User: How does a helical minibinder grip a surface that mixes exposed hydrophobic side chains with glutamates and arginines, which are costly to bury without partners? The target is a rhodanese-like domain-containing protein from Gammaproteobacteria.

Target sequence: MLKSVSDLVAEARAHLRCVDAATALAEIKDNGGTIIDVRELVEVHNLAAPRSLHIPRGILEMKLPEVVSDADHPLYVHCATGGRATLAAQQLQKLGYTQVAVVTCPVARVKEEQELFGD

Starting binder: SEEEEEIAEEFREELEEIREEYTELFEEAESEEEAKEAFLELYDELEEILAEIFNEVGQEIYDELALEFDVVMIPQFAIMKAILAEKANQ

Computed backbone of the complex, before any changes:
Amino acid sequence: MLKSVSDLVAEARAHLRCVDAATALAEIKDNGGTIIDVRELVEVHNLAAPRSLHIPRGILEMKLPEVVSDADHPLYVHCATGGRATLAAQQLQKLGYTQVAVVTCPVARVKEEQELFGD
Amino acid sequence: SEEEEEIAEEFREELEEIREEYTELFEEAESEEEAKEAFLELYDELEEILAEIFNEVGQEIYDELALEFDVVMIPQFAIMKAILAEKANQ
């Protein structure tokens, strides 16, 4: 039986740490890690995640090593609802990043938490 | 939905053409830097297509389509990395 896209996401998540936005931001405050928005540019123009480093999914694997060269740097990946971020995080692990988590909540929730966390 | 499927079909051919261009440019590149520059130029073209899709279907439907496109593109990223690694060893 052929696998669905949701099956692939579920399989990838079995090997990934998944957190909500509040947990990710709290951990970043302590560990200095980076939260990455992998949505495409048009989506960010529609609804910004103001404290996320924006690297579109299509160029992520090429661009991220130029910005984060430390394999042990904590990374938190989000997109609109978590599916693309799950697949992206799986690829980042294959690149050698050792501390990759997926933010699985909707991006509107990420934005809300980022605005609150700014205190 | 029938509208969602029709829109996806209209853009599918454009996306496949770009995927083929990626493959050709990566195989023809003489250095890692040349391959990266070619990829970024093609990515600008891809972003325009993605913006058209987003404007047609909106965020919710776009998220579903983008996940399916990502699954299709993952094998191409692996091929790209293998080509780049081979050229870096030359």

Expert: It needs nonpolar contact alongside well-placed polar groups. Every structure and outcome here is computed, not measured. Each design is compared with the parent sequence, the best so far, and all substitutions are in the binder.

User: Say we introduce Gln59→Arg and Asp63→Met. Gain, loss or no real change?

Expert: A large predicted loss, with no reliable pose. Gln59 hydrogen-bonds to target Glu43, while Asp63 pairs with target Arg84 and hydrogen-bonds to Thr81. Methionine can replace neither aspartate interaction, though either substitution could be responsible.

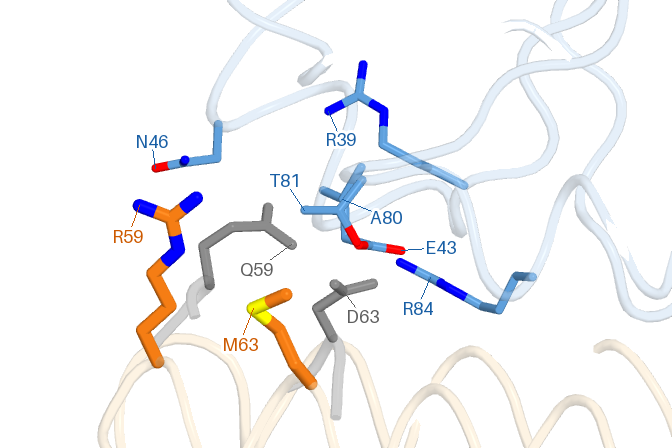
Gln59→Arg and Asp63→Met overlaid on the parent pose near target Glu43, Thr81 and Arg84, with old side chains gray, new ones orange and target residues blue. The close-ups each come from a single predicted structure, whose polar contacts are dashed; the description keeps to bonds found in a majority of the models.

User: Is Leu40→Ile favourable or unfavourable?

Expert: Neither; it is predicted to be neutral. Leucine rests against target Met62, whereas isoleucine only grazes target Ile59, so that methionine contact seems dispensable.

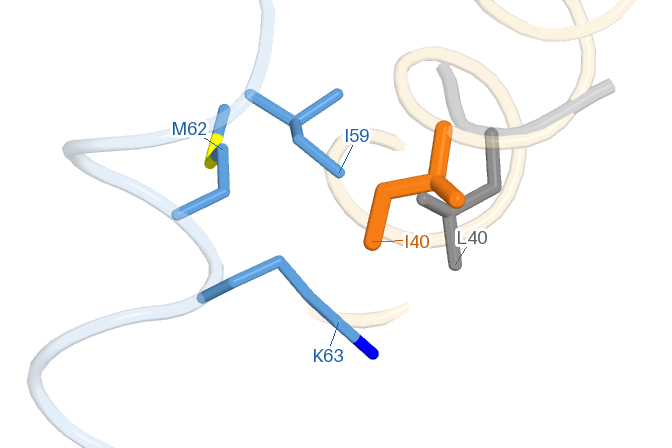
Leu40→Ile beside target Ile59, Met62 and Lys63.

User: Which way do Tyr62→His and Asp63→Tyr shift affinity?

Expert: Sharply downward, by prediction, and the pose becomes uncertain. Tyr62 lies against target Glu43, and Asp63 again loses its charge beside target Arg84. That recurring loss is suspect, but not isolated.

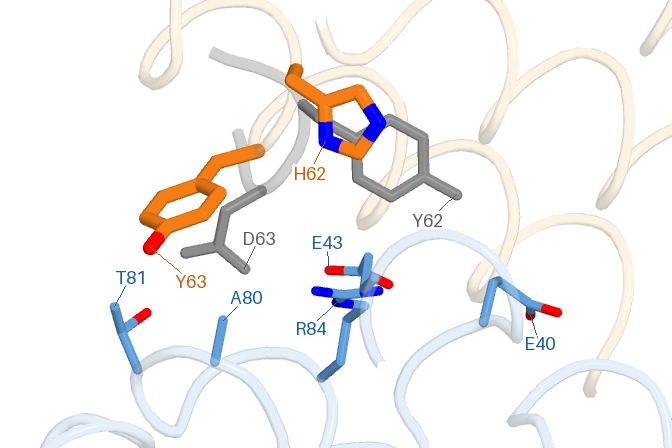
Tyr62→His and Asp63→Tyr overlaid on the parent pose near target Glu43 and Arg84.

User: Do Leu40→His and Asn55→Lys bring a gain or a loss?

Expert: No real change is predicted. Leucine's contact with target Met62 and asparagine's faint touch on target Val42 both go, apparently at little cost.

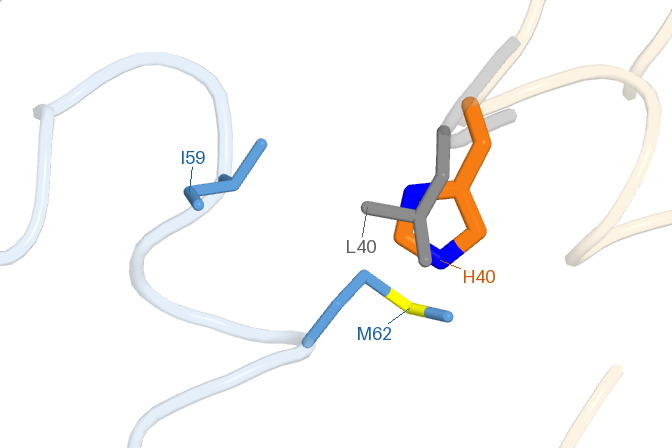
Leu40→His near target Ile59 and Met62.

User: Are Tyr43→Phe and Ala66→Leu favourable?

Expert: They look neutral in the prediction. Phe43 gives up the hydrogen bond to target Glu40 but still covers Pro56, Gly58 and Ile59. Leu66, like alanine, meets target Arg84. The ring may matter more than its hydroxyl.

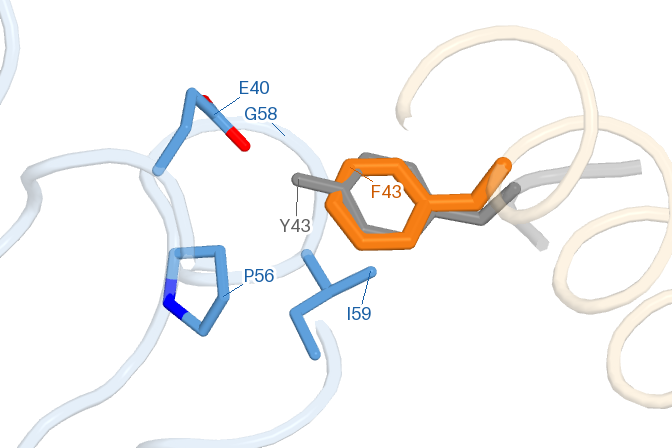
Tyr43→Phe among target Glu40, Pro56, Gly58 and Ile59.

User: Where does Gly58→Ser move affinity?

Expert: Upward, by prediction, so it enters the parent sequence. Neither residue in this binder loop holds a target contact, although Tyr62 replaces Gln59 as hydrogen-bond partner of target Glu43. Serine may restrain the loop; the contacts give no direct explanation.

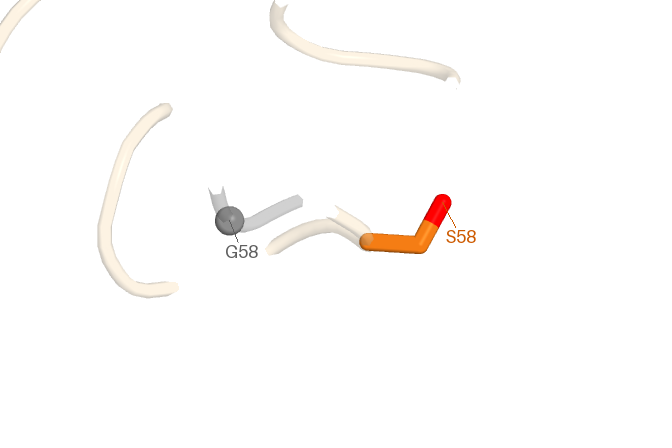
Gly58→Ser with the old binder overlaid on the new pose and no target residue near enough to draw.

User: Say we add Phe39→Trp and Ala51→Ile. Gain or loss?

Expert: A predicted loss. Trp39 keeps target Met62 and adds a hydrogen bond to the target's Gly58 backbone, while Ile51 retains target Val42. The contacts do not explain the drop, though extra bulk might.

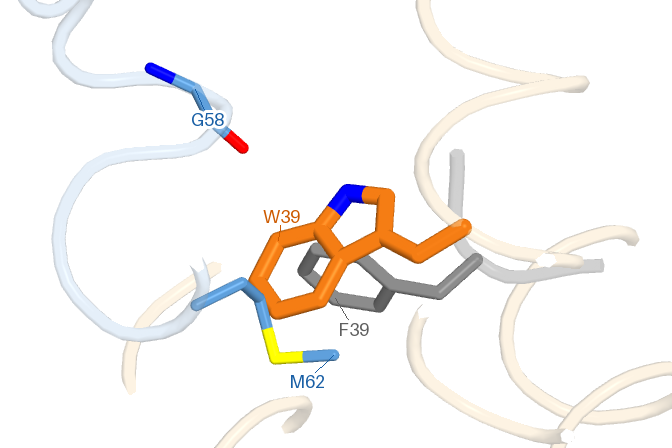
Phe39→Trp beside target Gly58 and Met62.

User: Are Lys36→Arg, Asp63→Tyr, Phe69→Tyr and Asp70→Met favourable together?

Expert: Strongly unfavourable in the prediction, leaving no dependable pose. In the parent sequence, Lys36 meets target Met62, Phe69 brushes target Glu40, and the two aspartates face target Arg84 and Arg57. Removing both acids beside arginines is a plausible cause.

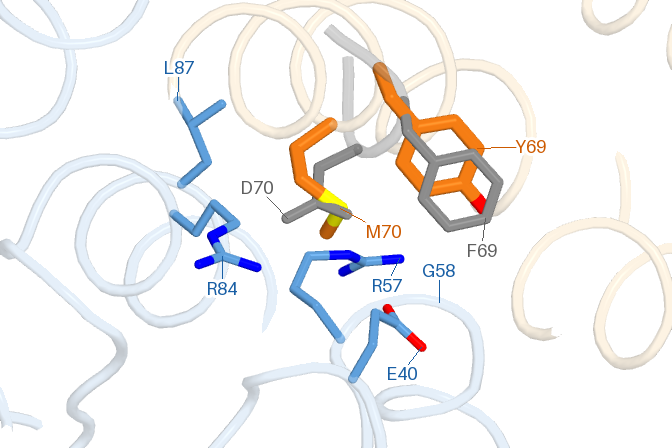
Phe69→Tyr and Asp70→Met overlaid on the parent pose near target Glu40, Arg57 and Arg84.

User: Which way does affinity go with Lys36→Met, Ala66→Tyr, Asp70→Glu and Phe77→Tyr?

Expert: It is expected to drop. Tyr66 adds hydrogen bonds to target Glu40 and Gly58, Glu70 forms a salt bridge with target Arg57, and Met36 keeps target Met62. Tyr77, however, slips off that methionine. New polar contacts do not guarantee improvement, and no single cause stands out.

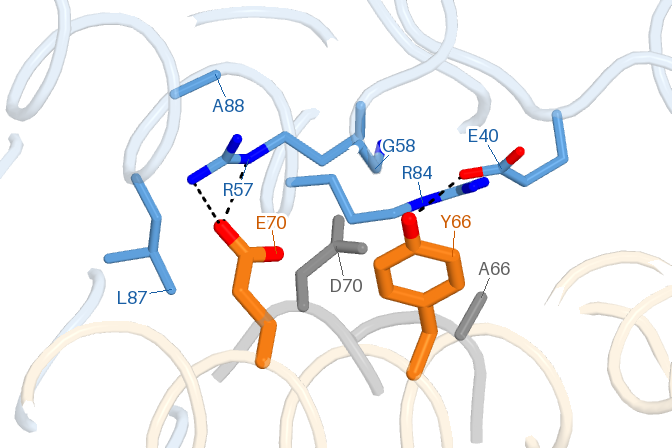
Ala66→Tyr and Asp70→Glu near target Glu40, Arg57, Gly58 and Arg84.

User: Gain or loss from Tyr43→Phe, Tyr62→Met, Glu68→Asp and Phe69→Tyr?

Expert: A large predicted loss, without a trustworthy pose. The hydroxyls that bond to target Glu40 and Glu43 both disappear, while positions 68 and 69 have only marginal contacts to lose. Phe43 is tolerated in an earlier design, which points tentatively to the other substitutions.

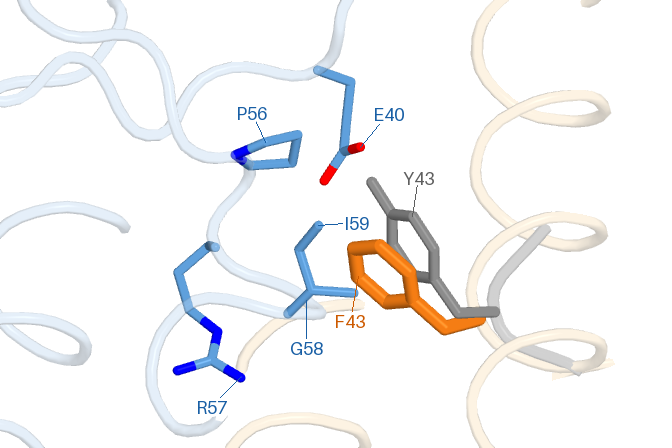
Tyr43→Phe overlaid on the parent pose near target Glu40, Gly58 and Ile59.

User: Is Phe77→Ile favourable or unfavourable?

Expert: Strongly unfavourable, as modelled. Phenylalanine spans target Glu61 and Met62, but isoleucine reaches only Glu61. A short, branched side chain probably cannot replace the ring's flat face against methionine.

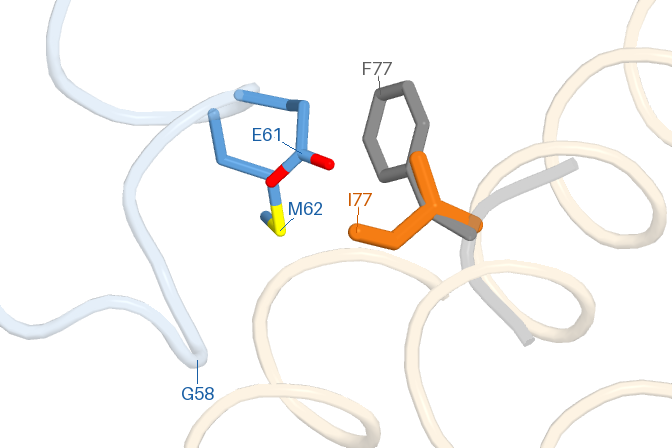
Phe77→Ile beside target Glu61 and Met62.

User: How does Val71→Phe shift affinity?

Expert: Downward, by prediction. Valine touches target Val5, and phenylalanine adds Leu8 and Leu87. Yet binder Leu67 loses target Val9 and binder Ile74 loses target Leu87, suggesting that the ring displaces its neighbours.

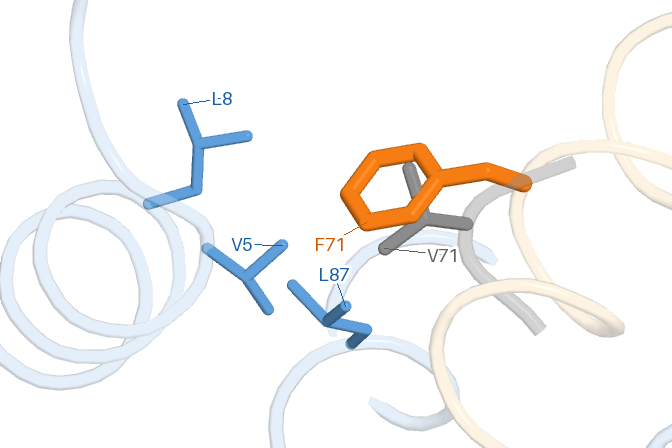
Val71→Phe among target Val5, Leu8 and Leu87.

User: Say we make Phe54→Tyr and Phe77→Tyr. Gain or loss?

Expert: A predicted gain, and both carry forward. Tyr54 stays against target Val42, Glu43 and Asn46, now hydrogen-bonding to Asn46. Tyr77 keeps target Glu61 and Met62 and adds Leu95. Both preserve ring packing, and their contributions cannot be separated.

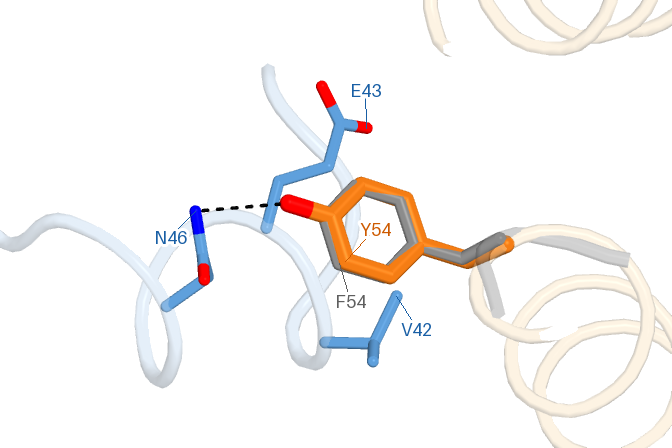
Phe54→Tyr beside target Val42, Glu43 and Asn46.

User: Is Phe69→His favourable?

Expert: It is predicted to be strongly unfavourable. Phenylalanine only skims target Glu40, and histidine makes no lasting contact. So small a difference explains little; the hydrophobic ring may instead support the binder's own fold.

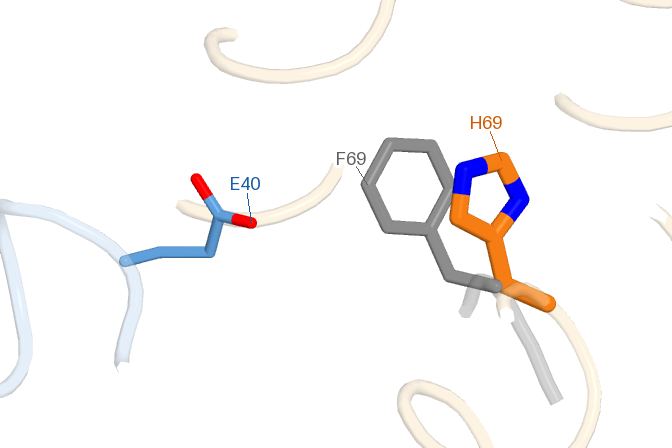
Phe69→His near target Glu40.

User: Which direction for Tyr62→Met alone?

Expert: Steeply downward in predicted affinity. Methionine still touches target Glu43 but cannot donate tyrosine's hydrogen bond. The hydroxyl, the ring or both appear important, which could also account for the earlier design containing this substitution.

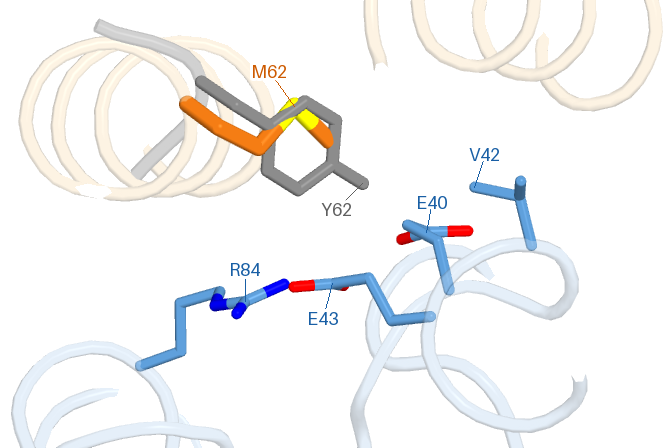
Tyr62→Met near target Glu40, Val42, Glu43 and Arg84.

User: Do Leu40→Tyr and Leu42→Met give a gain or a loss?

Expert: A predicted gain, so both join the parent sequence. Tyr40 touches target Ile59, Met62 and Lys63, as leucine does by this stage, and position 42 stays off the interface. Binder Asp63 regains its salt bridge to target Arg84. A broader ring may fit better, but neither substitution is isolated.

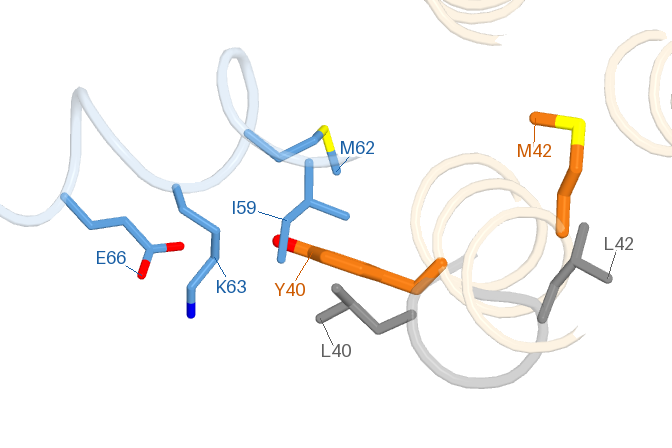
Leu40→Tyr and Leu42→Met near target Ile59, Met62 and Lys63.

User: Are Glu47→Ala and Asp63→Glu favourable or unfavourable?

Expert: Favourable by prediction, and both are kept. Ala47 removes a negative charge beside target Glu40. Glu63, like aspartate, pairs with target Arg84 while sitting near target Glu43. Reduced repulsion is a reasonable inference, though the longer acid may also help.

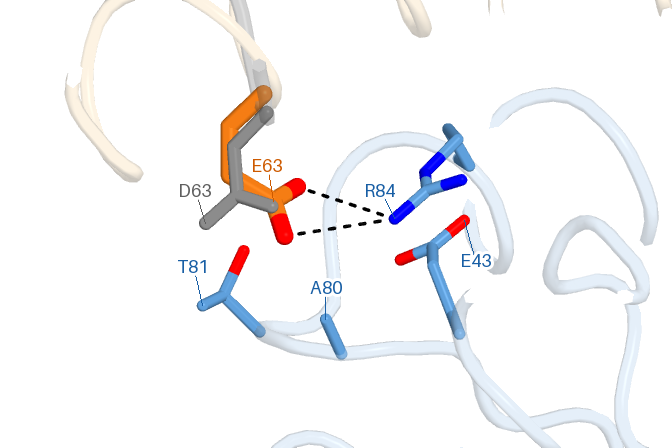
Asp63→Glu near target Glu43, Thr81 and Arg84.

User: Where do Glu2→Pro, Glu3→Phe, Glu64→Gln and Pro75→Gln take affinity?

Expert: Upward, as computed, and all four are retained. None of the old residues holds a target contact, and of the new ones only Gln64 brushes target Val5. The contacts leave this unexplained, though removing a mid-helix proline or some negative charge might help.

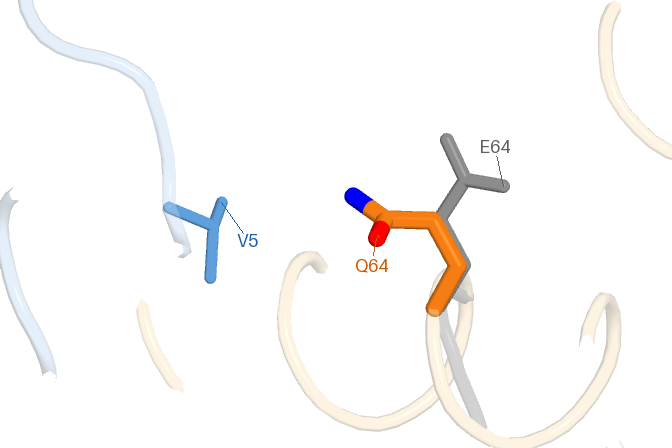
Glu64→Gln near target Val5.

User: Which design is best overall?

Expert: That last one, predicted to bind far better than the start, with a confidently modelled interface.

Final binder: SPFEEEIAEEFREELEEIREEYTELFEEAESEEEAKEAFYEMYDELAEILAEIYNEVSQEIYEQLALEFDVVMIQQYAIMKAILAEKANQ

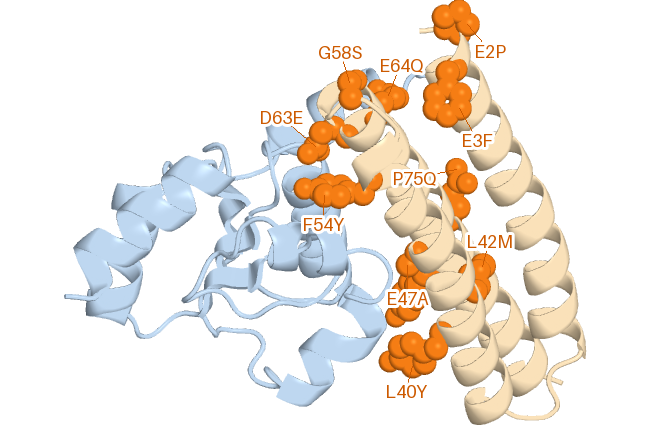
The final complex, with the target pale blue, the binder pale orange and side chains that differ from the start as orange spheres.

User: What does this target want from a binder?

Expert: The predictions favour aromatic rings at binder positions 39, 40, 43 and 77, around the target's Gly58, Ile59 and Met62, although position 40 is forgiving. They favour tyrosines at 54 and 62, bonding to target Asn46 and Glu43, and an acid at 63 facing target Arg84. Aliphatic Leu67, Val71 and Ile74 cover the target's Val5, Leu8, Val9 and Leu87. Ser58 and Phe69 are also preferred, apparently for indirect reasons.

The predictions argue against losing the ring at 62 or 77, histidine at 69 and a bulky ring at 71. Less certainly, since these changes come in combinations, they discourage an uncharged residue at 63, enlarging 39 and 51 together, and an acid at 47 beside target Glu40.